User: A phenylalanine ringed by binder side chains marks this site on GlbN, a group 1 truncated hemoglobin from Nostoc sp.

The target is: MSTLYDNIGGQPAIEQVVDELHKRIATDSLLAPIFAGTDMAKQRNHLVAFLGQIFEGPKQYGGRPMDKTHAGLNLQQPHFDAIAKHLGEAMAVRGVSAEDTKAALDRVTNMKGAILNK

The starting minibinder, 92 residues long, is: SEEEERERQELLKMIRVLMEMVREAAEEEKRPYARAFLRLMRRELRKLEKKLERGEISIEEAEAIFGWKFFVFFLLMGDPETQDIFARKLNN

Predicted starting complex, target first:
């Protein structure tokens, strides 16, 4: 059974996505002041590994959490929405299919299992 | 149900651990924009905690909000130990 990790293209593809995500964060006027002192170069390999861990499980339907942010509560801030958008667009720009991009965002949404296994 | 309550309590513990880590990070953070954002994140996690305790939000929706806040916290800290620290605190 292939994983989302394999379908995305494994570590080399995730490296490209992370590099694009970092660039988008650094150029976003809402996010850049917040992240200005974060050492993106130091973080790079750890973020690649973290996303890889999240994507290595079998592909599953996630909930619709982005669609559900308005269901009686607005607990999202524009910063979180911006990062989710940048991650999705970084994946699309690096050639990840729309289906796999949605699955990846759903995996971040439902990352409880990946966190607990560490 | 008992299963649902078990899931709720597990997610509440995760939210509380993240909220404490965010609070500690905010106390040590010297960059004013990052510190203000961390304080906002802590306030939002407390609101999430209360709504989940009160049954005012579904477990699925709360998990989604938690997941993205954790991801963004991980991004902001830039520290490889963040995930390991979280896991250790959760398992105490």
């Amino acid at each position: 059974m292939s994983t989302l990790y394999d379908n995305i293209g494994g570590q080399p593809a995730i490296e490209q996505v992370v590099d694009e995500l970092h660039k988008r964060i650094a150029t976003d006027s809402l996010l850049a002041p917040i992240f200005a002192g974060t050492d993106m170069a130091k973080q790079r390999n750890h973020l690649v590994a973290f996303l890889g861990q999240i994507f290595e499980g079998p592909k599953q339907y996630g909930g619709r959490p982005m669609d559900k942010t308005h269901a009686g509560l607005n607990l999202q801030q524009p910063h979180f929405d911006a990062i989710a958008k940048h991650l999705g667009e970084a994946m699309a720009v690096r050639g990840v299919s729309a289906e796999d991009t949605k699955a990846a965002l759903d995996r971040v949404t439902n990352m409880k299992g990946a966190i607990l296994n560490k | 149900s008992e299963e649902e309550e078990r899931e709720r309590q597990e997610l509440l513990k995760m939210i509380r651990v993240l909220m404490e880590m965010v609070r500690e990070a905010a106390e040590e953070e010297k960059r004013p924009y990052a510190r203000a954002f961390l304080r906002l994140m802590r306030r939002e996690l407390r609101k999430l905690e209360k709504k989940l305790e009160r049954g005012e939000i579904s477990i699925e929706e709360a998990e989604a909000i938690f997941g993205w806040k954790f991801f963004v916290f991980f991004l902001l800290m830039g520290d490889p130990e963040t995930q390991d620290i979280f896991a250790r605190k959760l398992n105490n």

How do we judge swaps?

Expert: Each trial is compared with the incumbent, the best design so far. Every structure and outcome here comes from computation, with no affinity measured. Swapped residues belong to the binder, and the partners they touch, such as that phenylalanine, Phe80, belong to the target.

User: What about Lys47Phe in helix 2, with Val72Trp and Phe74Leu in helix 3? Lys47 has no steady partner, Val72 touches Phe80 and Ile83, and Phe74 touches Leu47 and Phe50.

Expert: Predicted binding is weaker. Phe47 reaches target Leu75, and Trp72 adds Leu31, Ile34, Phe35 and His79, but Leu74 loses target Leu47. Crowding by tryptophan or thinner packing by leucine could be responsible.

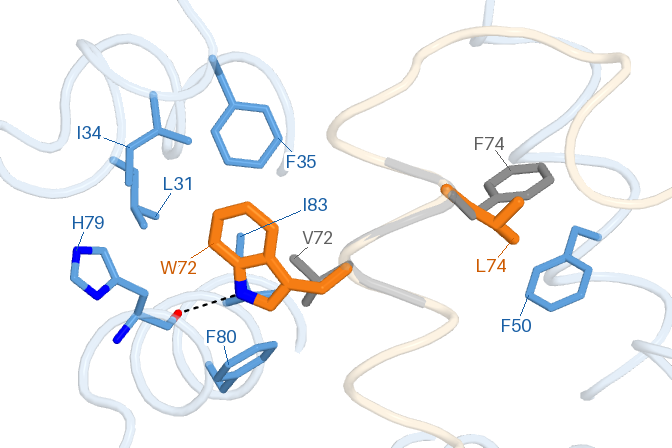
Val72Trp and Phe74Leu near Phe50, Phe80 and Ile83, with old side chains gray, new ones orange and target residues blue. Each close-up shows one of several predicted models, with close polar atoms joined by dashes; the text counts only contacts that most of the models share.

User: And Phe37Asp? This helix 2 ring lies against Ile34, His79 and Phe80.

Expert: It is expected to reduce affinity. Asp37 hydrogen-bonds to His79 but loses Phe80, and a charge probably suits this greasy patch poorly.

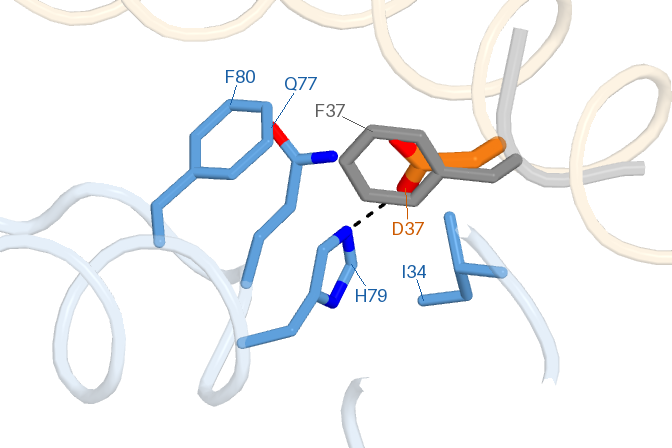
Phe37Asp beside target Ile34, His79 and Phe80.

User: How about Met14Gln, Arg31Tyr and Leu76Trp? Met14 in helix 1 touches Lys112, and loop residue Arg31 touches Gly37. Leu76 in helix 3 meets Ile34 and Phe35, its backbone bonding to Thr38.

Expert: Computed binding goes down sharply. Gln14 only grazes the target, Tyr31 adds Ala36, and Trp76 keeps just Ile34. Binder Glu10 also loses its salt bridge to Lys112. These losses may add up, but no swap can be singled out.

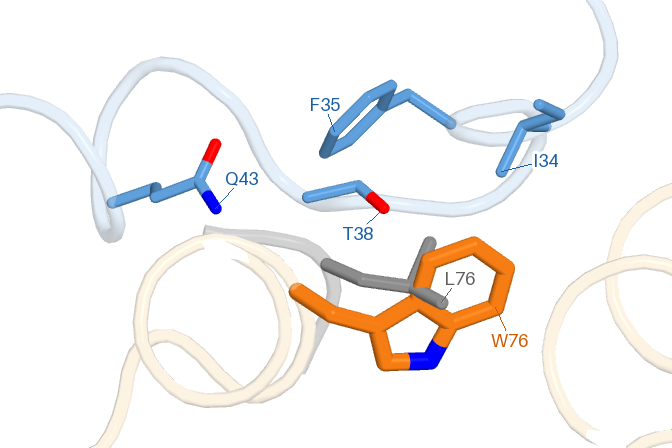
Leu76Trp with target Ile34, Phe35 and Thr38.

User: What of Glu44Val, Glu61Tyr and Leu75Val? Glu44 in helix 2 hydrogen-bonds to Gln77. In helix 3, Glu61 brushes Ala71, while Leu75 nestles among Ile25, Phe35, Leu47 and Ile83.

Expert: This is expected to be a weaker binder. Tyr61 gains Asp67 and His70, but Val44 loses the hydrogen bond and Val75 misses Ile25 and Ile83. Valine may be too short for that pocket.

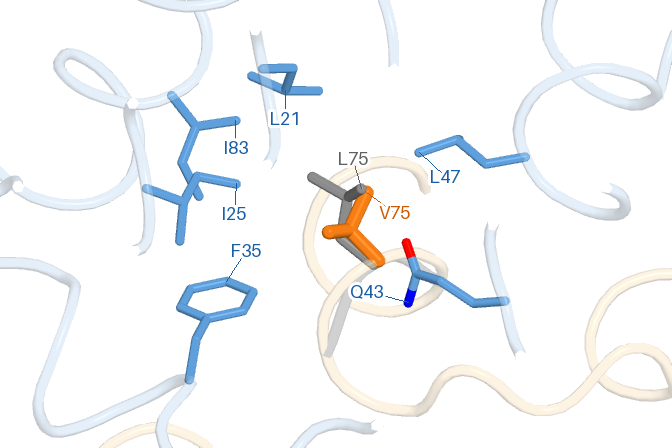
Leu75Val among target Ile25, Phe35, Leu47 and Ile83.

User: And Lys51Phe, at a helix 2 position without a lasting contact?

Expert: Predicted binding is about the same. Phe51 meets His70 and Leu73 while binder Phe37 loses Phe80, so gains and losses may cancel.

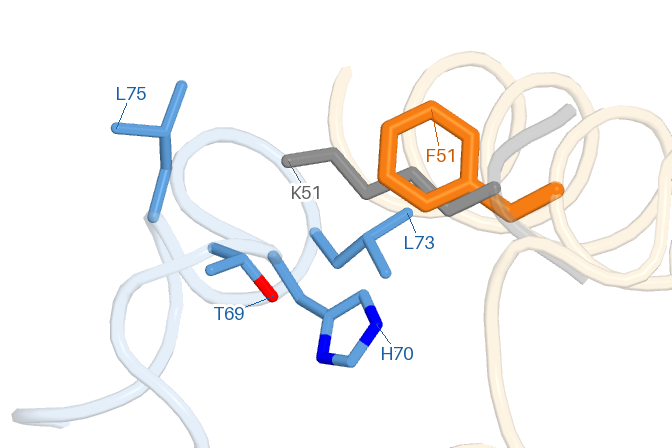
Lys51Phe near target His70 and Leu73.

User: What does Glu44Phe do, given the glutamate's bond to Gln77?

Expert: Computed binding holds level, and the start remains the incumbent. Phe44 rests against target Leu75, Gln77 and Phe80, perhaps trading a polar bond for packing of similar worth.

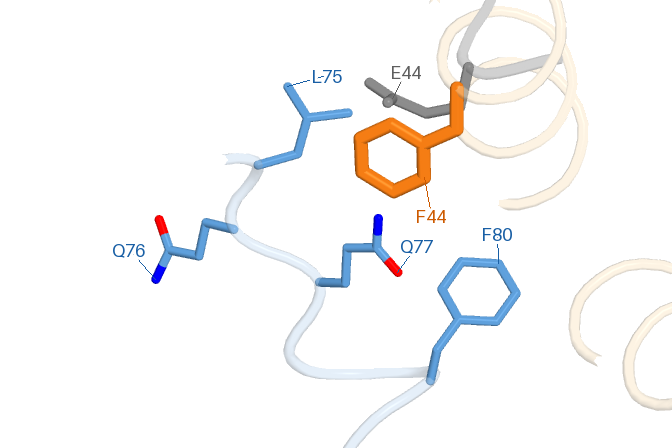
Glu44Phe with target Leu75, Gln77 and Phe80.

User: And Ile65Thr in helix 3? The isoleucine just grazes target Leu75.

Expert: It is predicted to boost binding slightly, and joins the incumbent. Thr65 merely brushes Leu73, so the contacts don't explain the gain.

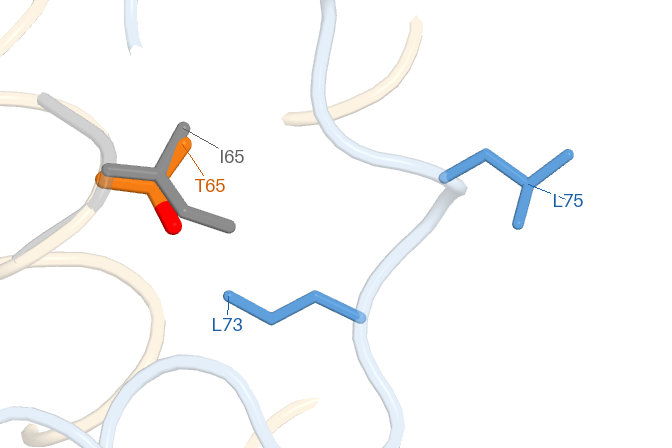
Ile65Thr near target Leu73 and Leu75.

User: How about Glu63Asn and Gly67Ser in helix 3, with Ala87Arg in helix 4? Glu63 touches Lys112, Gly67 skims Val108, Thr109 and Met111, and Ala87 has no regular partner.

Expert: The set is expected to enhance affinity, and all three carry forward. Asn63 hydrogen-bonds to Asn110, Ser67 to the backbone of Thr109, and Arg87 to the backbones of Ala114 and Ile115. Pairing these polar groups plausibly helps, though each swap's share is unknown.

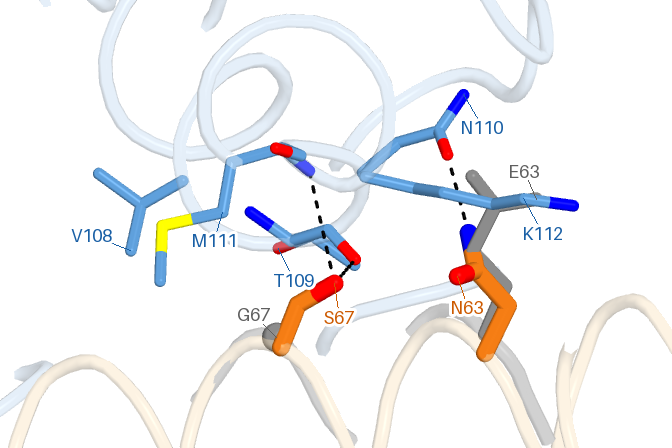
Gly67Ser and Glu63Asn beside target Thr109, Asn110 and Lys112.

User: Then Ser67Gly, Lys69Leu and Arg87Met? Ser67 and Arg87 make those backbone bonds, and Lys69 in helix 3 leans on Phe80.

Expert: Predicted binding hardly changes. The bonds disappear, but Leu69 adds target Leu75, and Met87 lies against Ile115 and Leu116. Nonpolar packing may compensate, or those bonds may matter little.

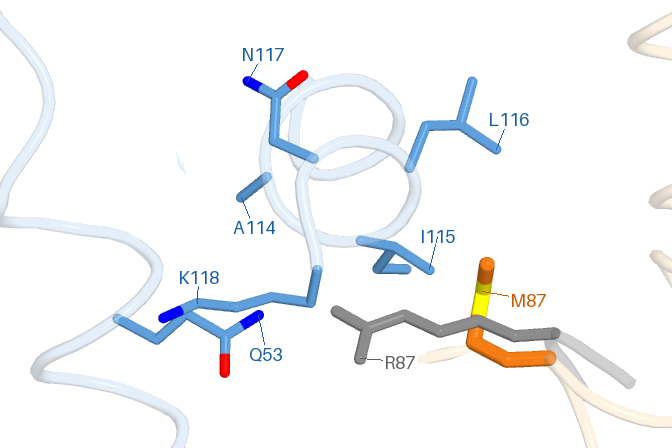
Arg87Met near target Ala114, Ile115 and Leu116.

User: What about Ala64Leu, Trp68Leu and Arg87Tyr? In helix 3, Ala64 brushes Thr109, while Trp68 hydrogen-bonds to it and touches Leu73, Ala84, Leu105 and Val108. Arg87 has its backbone partners.

Expert: Together they are predicted to diminish binding. Leu64 finds Met66, Leu68 touches only Phe80 and Ala84, and Tyr87 meets Ile115 without hydrogen bonds. Since Arg87 is replaceable in the previous trial, losing the large ring at 68 is a plausible cause.

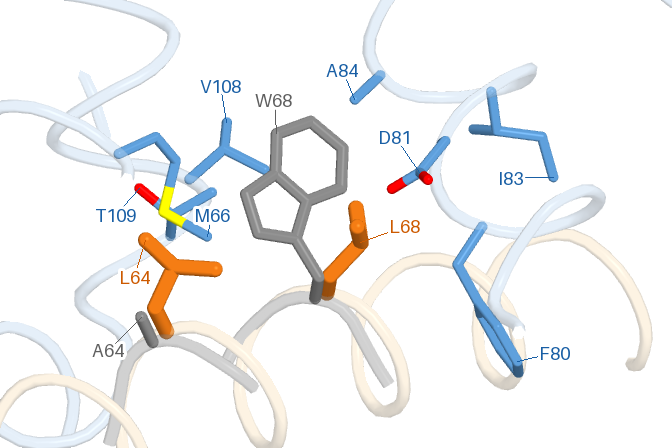
Trp68Leu and Ala64Leu with target Met66, Phe80, Ala84 and Thr109.

User: And Pro80Gly, in the loop after helix 3? The proline rests on His46.

Expert: Computed binding goes up slightly, making this the incumbent. Gly80 scarcely touches His46, but the backbone of binder Asp79 now bonds to that histidine, and binder Gln83 reaches Ile115. A more flexible loop may settle more easily.

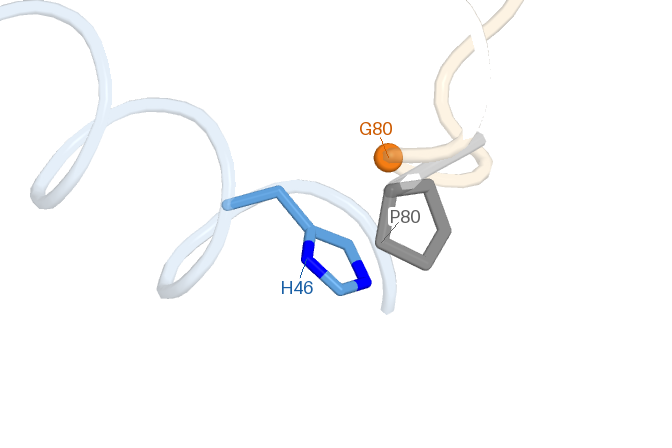
Pro80Gly beside target His46.

User: What of Tyr33His in helix 2? The tyrosine covers Pro33 and Ile34.

Expert: Expected affinity stays about level. His33 keeps only Pro33, suggesting that this position's contact with Ile34 is dispensable.

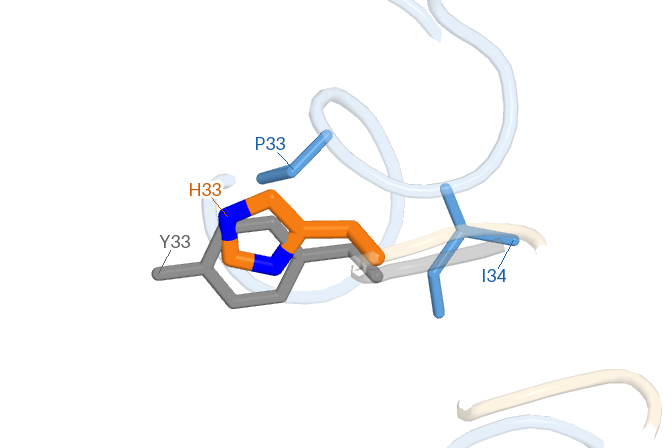
Tyr33His with target Pro33 and Ile34.

User: And Tyr33Arg, at the same pair?

Expert: Again, predicted binding is much the same. Arg33 also keeps Pro33, so a ring seems unnecessary. The incumbent retains tyrosine.

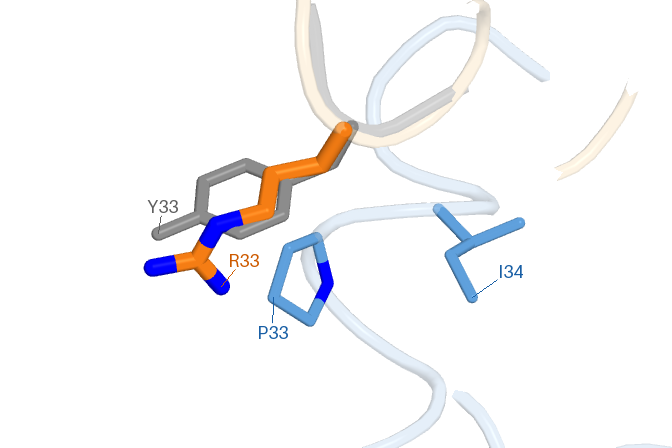
Tyr33Arg with target Pro33 and Ile34.

User: How does Trp68Phe fare? The tryptophan touches Ala84, Leu105 and Val108 and bonds to Thr109.

Expert: It is expected to be a comparable binder. Phe68 gives up Leu105 and the hydrogen bond but gains Leu73, Phe80 and Ile83. Aromatic bulk probably matters more here than that bond.

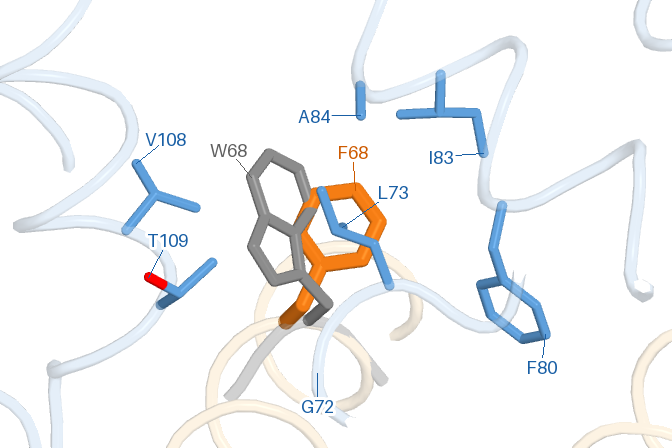
Trp68Phe among target Phe80, Ala84, Val108 and Thr109.

User: What about Leu76Trp alone? The leucine contacts Ile34, Phe35 and Thr38.

Expert: Computed binding is essentially unchanged. Trp76 keeps those partners and adds a hydrogen bond to the backbone of Ile34. The earlier sharp drop therefore likely involves Met14Gln, Arg31Tyr or the combination, although the incumbent now differs too.

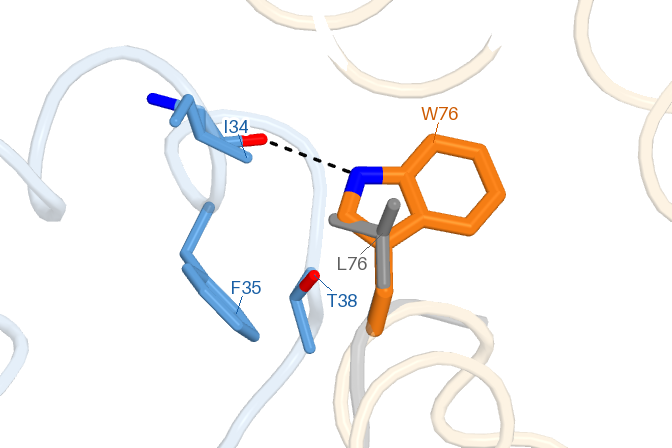
Leu76Trp beside target Ile34, Phe35 and Thr38.

User: And Phe71Trp? This helix 3 ring sits among Leu47, Leu51, Ile83, Leu87, Val108 and Met111.

Expert: Predicted binding is slightly weaker. Trp71 gains Phe50 but loses Ile83 and Leu87, so the larger ring may fit this hydrophobic pocket less well.

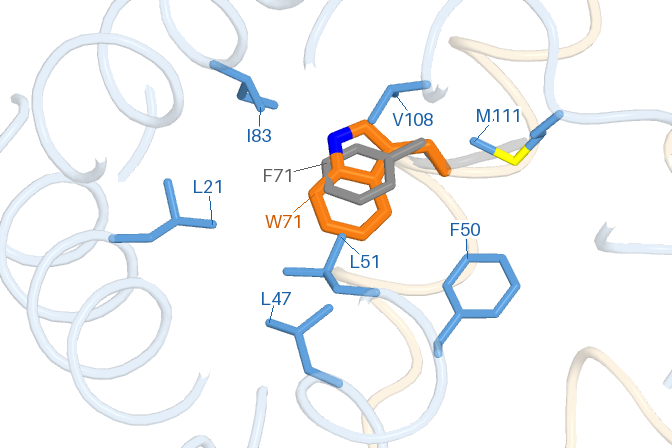
Phe71Trp among target Leu47, Phe50, Ile83 and Met111.

User: What of Glu60Gln, Asp79Thr and Gly80Pro? Glu60 in helix 3 forms a salt bridge with Arg64, Asp79's backbone bonds to His46, and Gly80 grazes that histidine.

Expert: Computed binding barely moves. Gln60 loses the bridge, Thr79 has no steady partner, and Pro80 rests on His46 again. New bonds from binder Glu61 and Thr65 to the backbone of Gly72 may offset the losses, and glycine at 80 appears inessential.

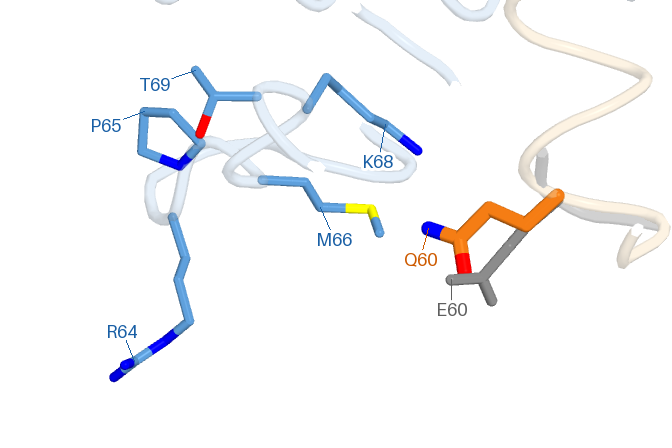
Glu60Gln near target Arg64, Met66 and Lys68.

User: Which design is best overall?

Expert: The incumbent carrying Glu63Asn, Ile65Thr, Gly67Ser, Pro80Gly and Ala87Arg. It is expected to be a far stronger binder than the start, and its interface is modelled with confidence.

Its sequence is: SEEEERERQELLKMIRVLMEMVREAAEEEKRPYARAFLRLMRRELRKLEKKLERGEISIEEANATFSWKFFVFFLLMGDGETQDIFRRKLNN

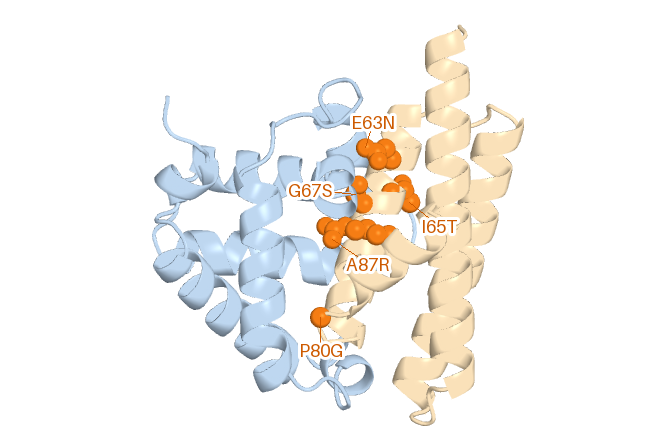
The final complex, with the target pale blue, the binder pale orange and side chains that differ from the start as orange spheres.

User: So what does this target want from a binder?

Expert: The predictions favor a hydrophobic face on helix 3, sized to the target's pockets. That means tryptophan or phenylalanine at 68, phenylalanine slightly ahead of tryptophan at 71, and leucine or tryptophan at 76. Binder Phe70, Val72, Phe74 and Leu75 complete that face, while Phe37 from helix 2 covers target Ile34 and Phe80.

Around this core, they favor binder Asn63, Ser67 and Arg87 as a group, hydrogen-bonding along the target from Thr109 to Ile115, with small gains from Thr65 and Gly80. Positions 33, 44 and 51 tolerate quite different side chains, and added contacts alone need not raise predicted affinity.

They argue against aspartate at 37 and, strongly, against combining Met14Gln, Arg31Tyr and Leu76Trp. Less certainly, because these swaps come in groups, they also disfavor tryptophan at 72 and smaller aliphatic side chains at 68, 74 and 75.